The target was a DUF1918 domain-containing protein from Actinomycetes.

Target sequence: MKAHVGDFLVVKGTTTDQHEQHAEIIGVRAEDGSPPYEVRWLGNGHEATVYPGTDALVVSAAEHAHAAERERH

Starting antibody Fv, numbered sequentially along each chain: VH: EVQLVQSGAEVKKPGESLKISCKGSGYNFTDGLIGWVRQMPGKGLEWMGIIFPDDSDTRYSPSFQGQVTISADKSISTAYLQWSSLKASDTAMYYCARNGDNPYDIGTFAYWGQGTLVTVSS VL: QSVLTQPPSVSGAPGQRVTISCTGSSSNIGGIEIVHWYQQLPGTAPKLLIYGNNNRPSGVPDRFSGSKSGTSASLAITGLQSEDEADYYCQSLGNSDVFNVFGGGTKLTVL

Computed backbone of the complex, before any changes:
Amino acid sequence: MKAHVGDFLVVKGTTTDQHEQHAEIIGVRAEDGSPPYEVRWLGNGHEATVYPGTDALVVSAAEHAHAAERERH
Amino acid sequence: EVQLVQSGAEVKKPGESLKISCKGSGYNFTDGLIGWVRQMPGKGLEWMGIIFPDDSDTRYSPSFQGQVTISADKSISTAYLQWSSLKASDTAMYYCARNGDNPYDIGTFAYWGQGTLVTVSS
Amino acid sequence: QSVLTQPPSVSGAPGQRVTISCTGSSSNIGGIEIVHWYQQLPGTAPKLLIYGNNNRPSGVPDRFSGSKSGTSASLAITGLQSEDEADYYCQSLGNSDVFNVFGGGTKLTVL
């Protein structure tokens, strides 16, 4: 998994009814972009250092914005 | 409720081996991590290392690399800290700690065991 | 390696405000580091007091607050009470993968 500051972390819920959790990546410690990441969760604004599991995806800011627009429609 | 219950106090002699335990309950033990923290008598907290019980990925502080072994048995929800040959300088309180309710948040130690006092003296 | 520096002790009278500083290099606090605070009452295990720079866990009174600016973080305690007499530690991830760093600790005395 590779990420840059400004990418988004999307964590899938544990069931089909669980909401996806979205976070902005605000810091990347490793030079190669590997975890852990400093993030800001969009739901509550809290900042944390996270090590994502296999149920998480990194998406660009553009991809994240396009996905959000589709959900509104 | 999340609980971390550690094994009882130990009195040992230099050169003896020791394995102390930390049993987790009230959550899925394979979620997140378990960290070990040393507190020498009258001193502050020192991070020793962590283990991710799901795959046994283990990371050590440089000061403790090669000095101790951290392991886990996820079938019994238990993490371990062990020494092959104790020194008098290993006399300390040892805590296990778990990250918070978000298993991806690795920087926060939200739940702590009661501590295991290890005394190493001749 | 990475170091988080705290004053060894602070003191205050009941009802007053005290602050405890935690200062690191740009690789610990000043860059992108997230700071947490722990309280250790005499003879007990540490307890999480503040996480993610400024968030309180459930059950922590709102007279405890955290802040971060540049290479420095601060824990503030208002309305100081005798039960606040304890050791306080800041903590952050260091500049390595999952390496944690604790500050040296601050003993708070209530006069």

Every structure and binding effect described here was predicted by computation, not measured.

## Mutant 1

Light-chain Asn55Thr and Leu93Trp together were predicted to weaken binding relative to the starting design, the first incumbent. Asn55 in CDR-L2 had hydrogen-bonded to and rested against target His46, while Leu93 in CDR-L3 had met target Thr49. The mutant could not be placed reliably, so a lost bond and crowding by tryptophan were only possible explanations.

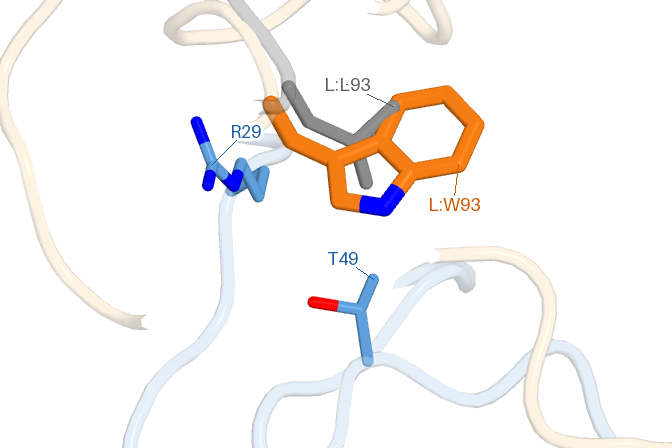
Light-chain Leu93Trp near target Arg29 and Thr49, with the old side chain gray, the new one orange and target residues blue. The close-ups each come from a single predicted structure, whose polar contacts are dashed; a bond that most other predictions lack is treated as absent in the text.

## Mutant 2

With heavy-chain Asn102Asp, Ile106Thr and Gly107Ile plus light-chain Asp97Ile, computed binding went down. Ile106 in CDR-H3 had nestled against target Pro36, Thr49 and Tyr51 and bonded backbone to backbone with Thr49; the other three had only grazed the target. No dependable pose emerged. Smaller, polar threonine may have filled that patch poorly, but the edit was not isolated.

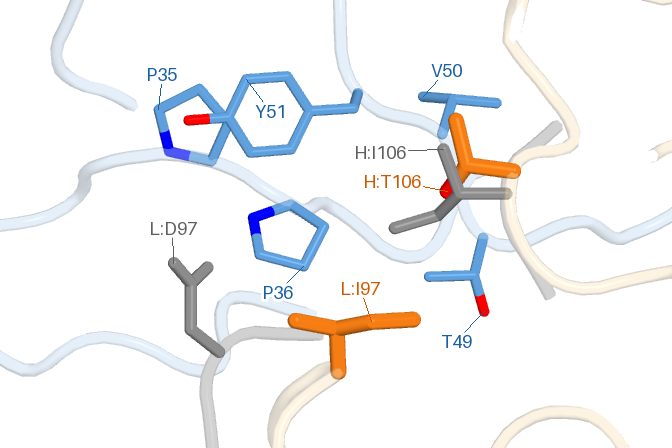
Heavy-chain Ile106Thr and light-chain Asp97Ile, overlaid on the earlier pose beside target Pro36, Thr49 and Tyr51.

## Mutant 3

Light-chain Ile32Gly was predicted to diminish binding. This CDR-L1 isoleucine had lain against target Gly27 and Glu38, and without it the binding mode was uncertain. Glycine probably removed useful packing and may have loosened the loop.

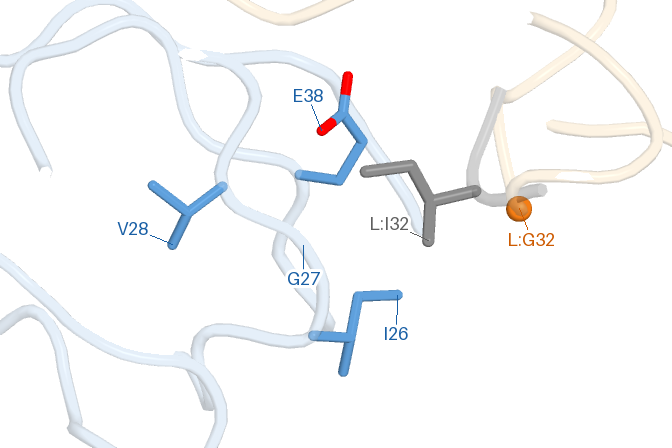
Light-chain Ile32Gly, overlaid on the earlier pose beside target Gly27 and Glu38.

## Mutant 4

Heavy-chain Arg59Tyr and Asn102Val came next, and predicted affinity fell. Arg59 in CDR-H2 had brushed target Tyr51, and Asn102 in CDR-H3 had just reached target Gln21 and Trp41. These marginal contacts did not explain the loss, and the mutant had no trustworthy pose.

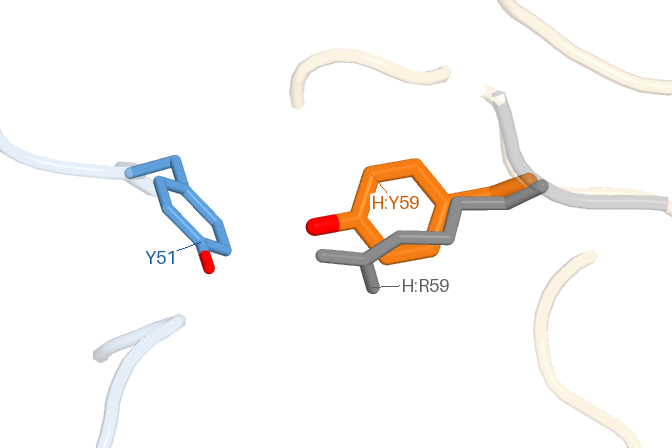
Heavy-chain Arg59Tyr, superimposed on the earlier pose near target Tyr51.

## Mutant 5

After light-chain Ile34His, the modelled interface deteriorated. Ile34 in CDR-L1 had packed against target Glu38, Glu47 and Ala48, whereas the histidine's contacts could not be established. Despite the nearby acids, this spot seemed to suit a branched hydrocarbon better than a polar ring, perhaps because glutamate also offers nonpolar carbons for packing.

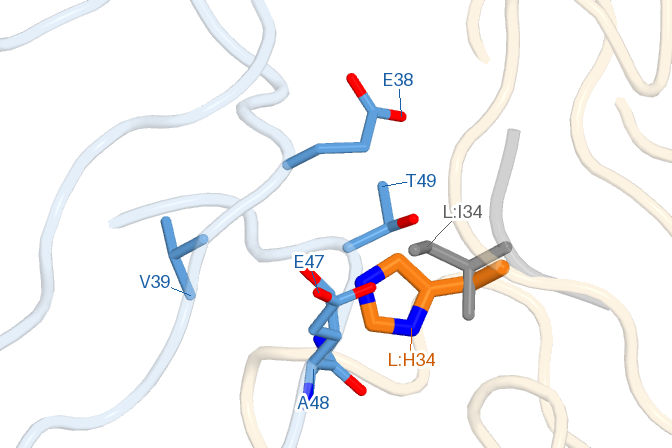
Light-chain Ile34His, overlaid on the earlier pose beside target Glu38, Glu47 and Ala48.

## Mutant 6

Light-chain Tyr51Thr left computed binding about level and was not kept. This framework tyrosine had only skimmed target His46, suggesting that its ring contributed little at this stage. The mutant's placement was uncertain, however, so that reading was tentative.

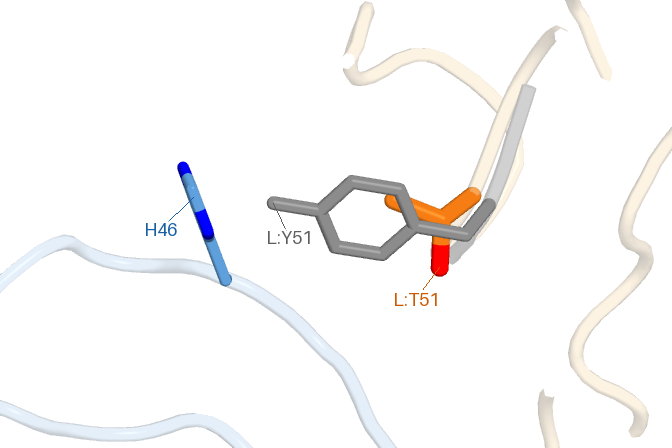
Light-chain Tyr51Thr beside target His46.

## Mutant 7

Heavy-chain Asp105Gly was predicted to weaken binding. Asp105 had made only glancing contact with target Ala48, Thr49 and Val50, and the mutant lacked a convincing pose. The position lay between heavy-chain Tyr104 and Ile106, both hydrogen-bonded to the target backbone, so glycine may have made an important stretch of CDR-H3 too flexible.

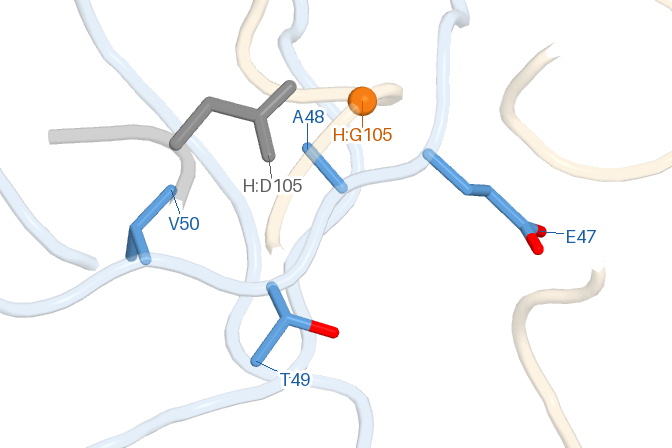
Heavy-chain Asp105Gly, superimposed on the earlier pose near target Ala48, Thr49 and Val50.

## Mutant 8

With light-chain Ile32Leu, predicted affinity held roughly steady, and the incumbent stayed. Leucine retained the contact with target Gly27 but not Glu38. Set against the glycine result, this suggested that having a hydrophobic side chain mattered more than its exact branching.

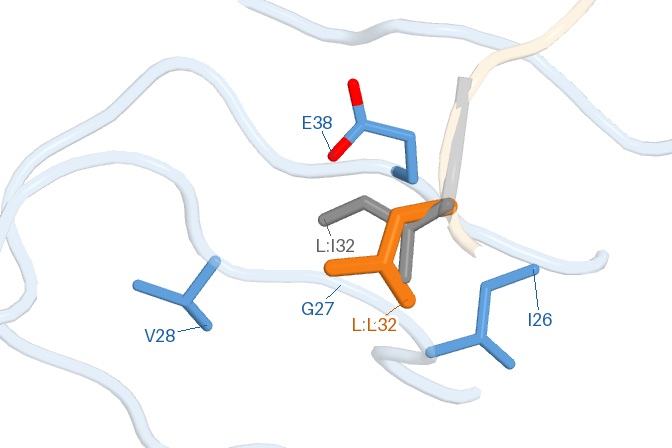
Light-chain Ile32Leu beside target Gly27 and Glu38.

## Mutant 9

Heavy-chain Phe109Tyr and light-chain Pro57Ala were predicted to boost binding, and both entered the incumbent. Neither position, in CDR-H3 and CDR-L2 respectively, touched the target consistently before or after, so contacts did not account for the gain. The added hydroxyl or the removal of proline's rigid ring might have adjusted loop shape.

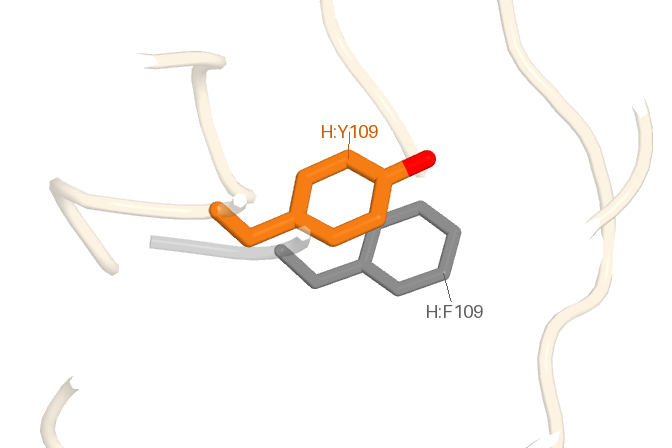
Heavy-chain Phe109Tyr, with no target residue near enough to draw.

## Mutant 10

Light-chain Gly94Ala made computed binding go up and was carried forward. The glycine's backbone hydrogen bond to target Arg29 gave way to a faint contact, but light-chain Asn95 gained a backbone bond to that arginine and light-chain Ser96 packed against it. The less flexible alanine may have favored a CDR-L3 shape that presented these neighbors better.

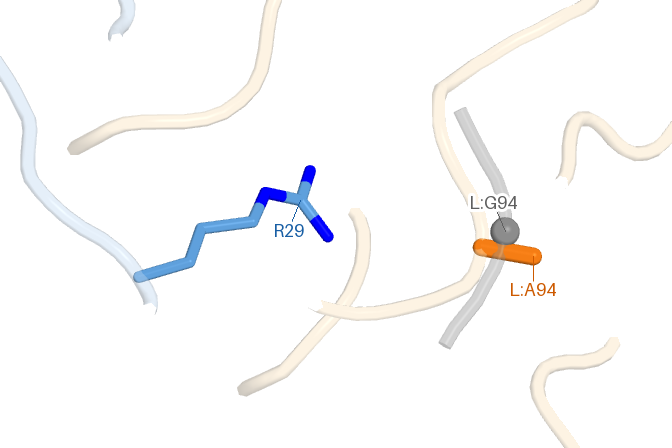
Light-chain Gly94Ala beside target Arg29.

## Mutant 11

When heavy-chain Asp105Tyr was combined with light-chain Ile34Phe, Gly52Lys and Ser92Phe, predicted affinity fell sharply. Only Ile34 had been firmly engaged, against target Glu38, Glu47 and Ala48. Asp105 had grazed target Ala48 through Val50, Gly52 had brushed target Glu47, and Ser92 had no lasting contact. Every replacement was larger, making crowding plausible, but there was no reliable pose and no single edit could be blamed.

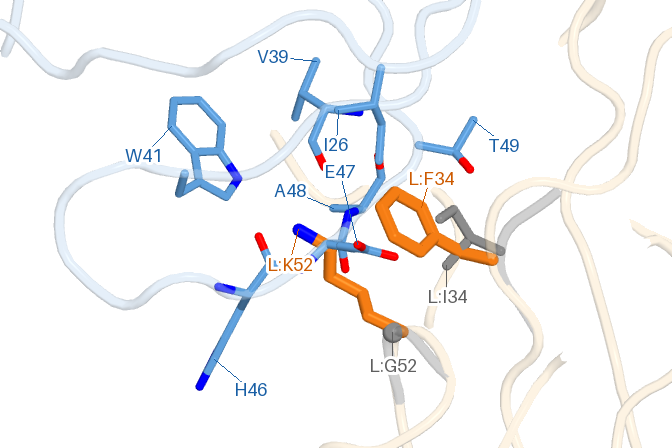
Light-chain Ile34Phe and Gly52Lys, overlaid on the earlier pose near target His46, Glu47 and Ala48.

## Mutant 12

Light-chain Ile32Val and Asn95Asp were predicted to diminish binding. The incumbent's Ile32 had rested on target Gly27, while the shorter valine found no steady partner. Light-chain position 95 lost its backbone bond to target Arg29 and hardly reached it, despite the new complementary charge. Either loss could have contributed.

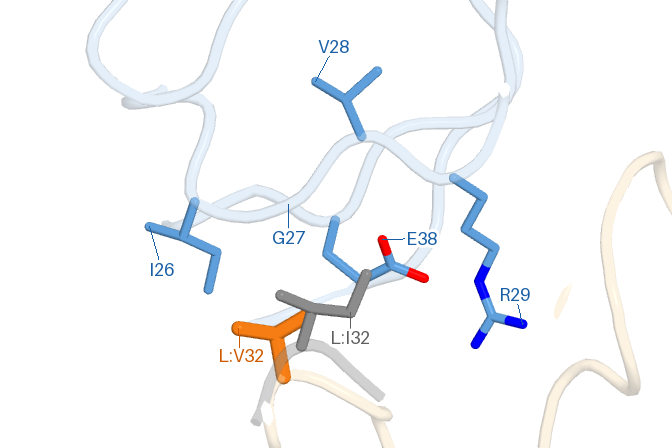
Light-chain Ile32Val near target Ile26, Gly27 and Glu38.

## Mutant 13

Light-chain Ile32Val and Asn95Asp returned alongside heavy-chain Asp101Gly and Gly107Thr, and the modelled interface improved. All four edits were kept. In the heavy chain, Thr107 packed against target Thr49, which glycine had only grazed, and Pro103 gained contacts with target Gln21 and Trp41; position 101 still had no steady contact.

In the light chain, Val32 met target Ile26 and Glu38 instead of Gly27, position 95 again lost its bond to target Arg29, and Tyr51 lost a hydrogen bond the incumbent had made to target His46. Comparison with mutant 12 pointed to the heavy-chain pair, perhaps through a reseated CDR-H3, without separating its two edits.

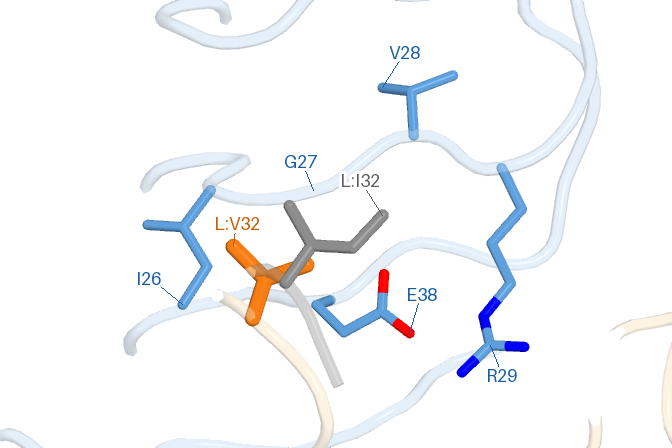
Light-chain Ile32Val beside target Ile26, Gly27 and Glu38.

## Mutant 14

Heavy-chain Thr107Asn made little difference to computed binding, so threonine stayed. Asparagine only brushed target Thr49, while light-chain Ile29 gained packing against target Arg29. Either these changes offset each other or threonine's contact was not essential.

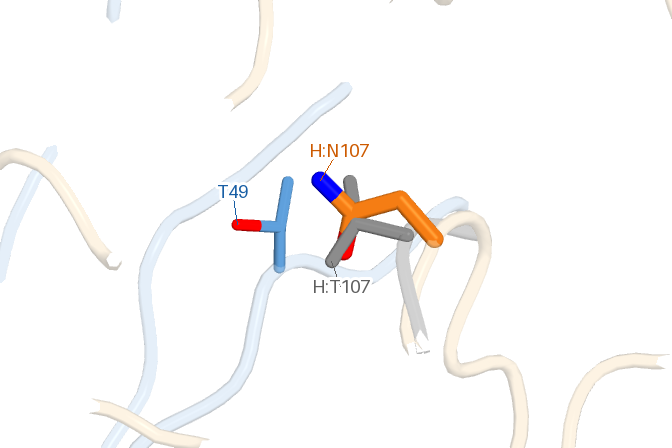
Heavy-chain Thr107Asn beside target Thr49.

## Mutant 15

With heavy-chain Tyr104Ser and light-chain Val32Trp, Ile34Leu and Asp95Glu, the modelled interface deteriorated severely. Tyr104 had lain across target Val11, Tyr51, Pro52 and Gly53, a surface serine was probably too small to cover. The light-chain edits also altered the residues packed around target Glu38 and one that grazed target Arg29. No credible pose resulted, and each edit's share was unknown.

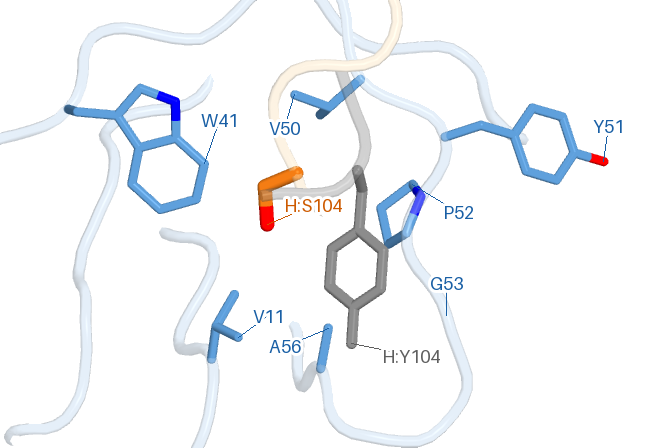
Heavy-chain Tyr104Ser, superimposed on the earlier pose near target Val11, Tyr51, Pro52 and Gly53.

## Mutant 16

Light-chain Glu33Leu was predicted to strengthen binding and joined the incumbent. Glutamate had made slight contact with target Arg29, and leucine made no steady contact at all, but light-chain Gly30 gained a backbone-to-backbone hydrogen bond with target Val28. The benefit therefore seemed indirect, possibly arising from the shape of CDR-L1.

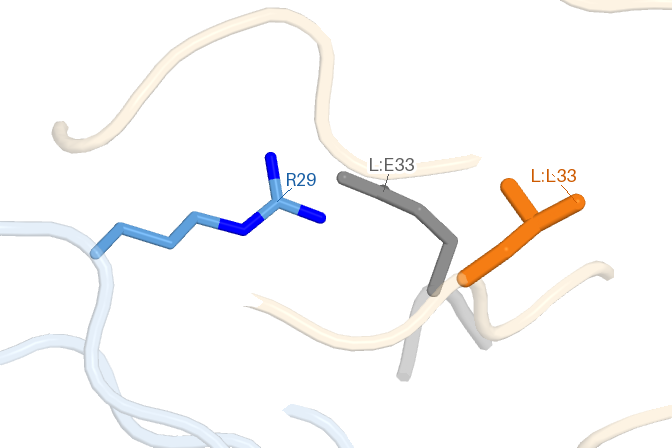
Light-chain Glu33Leu near target Arg29.

## The resulting design

Mutant 16 was the overall best, with predicted binding far above the start and an interface modelled with moderate confidence. It carried heavy-chain Asp101Gly, Gly107Thr and Phe109Tyr, and light-chain Ile32Val, Glu33Leu, Pro57Ala, Gly94Ala and Asn95Asp.

Final sequence: VH: EVQLVQSGAEVKKPGESLKISCKGSGYNFTDGLIGWVRQMPGKGLEWMGIIFPDDSDTRYSPSFQGQVTISADKSISTAYLQWSSLKASDTAMYYCARNGGNPYDITTYAYWGQGTLVTVSS VL: QSVLTQPPSVSGAPGQRVTISCTGSSSNIGGVLIVHWYQQLPGTAPKLLIYGNNNRASGVPDRFSGSKSGTSASLAITGLQSEDEADYYCQSLADSDVFNVFGGGTKLTVL

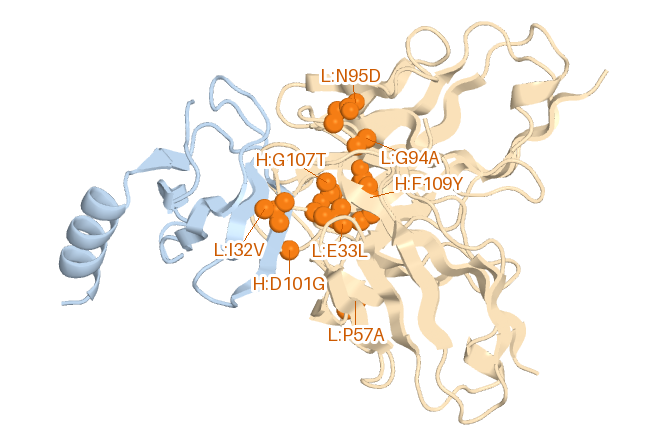
The final complex, with the target pale blue, the binder pale orange and side chains that differ from the start as orange spheres.

## What the target wanted

The predictions favored a CDR-H3 bonded to the backbone of target Thr49 and Tyr51. An aromatic heavy-chain Tyr104 covered target Val11 and Pro52, and a branched, hydrophobic Ile106 met target Pro36, although neither was edited alone. Heavy-chain Asn102 and Pro103 lay against target Trp41, and heavy-chain position 107 accepted a small polar residue, threonine or asparagine.

In the light chain, the models favored aliphatic side chains at 32 and 34 around target Glu38: isoleucine at 34, and isoleucine, leucine or, alongside the heavy-chain edits, valine at 32. Light-chain Asn53 and Asn55 supplied hydrogen bonds to target Glu47 and His46, while nonpolar Leu93 and Val98 met target Thr49 and Tyr51. Light-chain backbone held target Val28 and Arg29, the latter through Asp95 in the final model.

The predictions argued against glycine at light-chain 32 or heavy-chain 105, histidine at light-chain 34, and combinations that shrank the CDR-H3 anchors or added several bulky residues. Several gains came from positions with little or no target contact, which suggested preserving the anchors and varying the loop residues around them.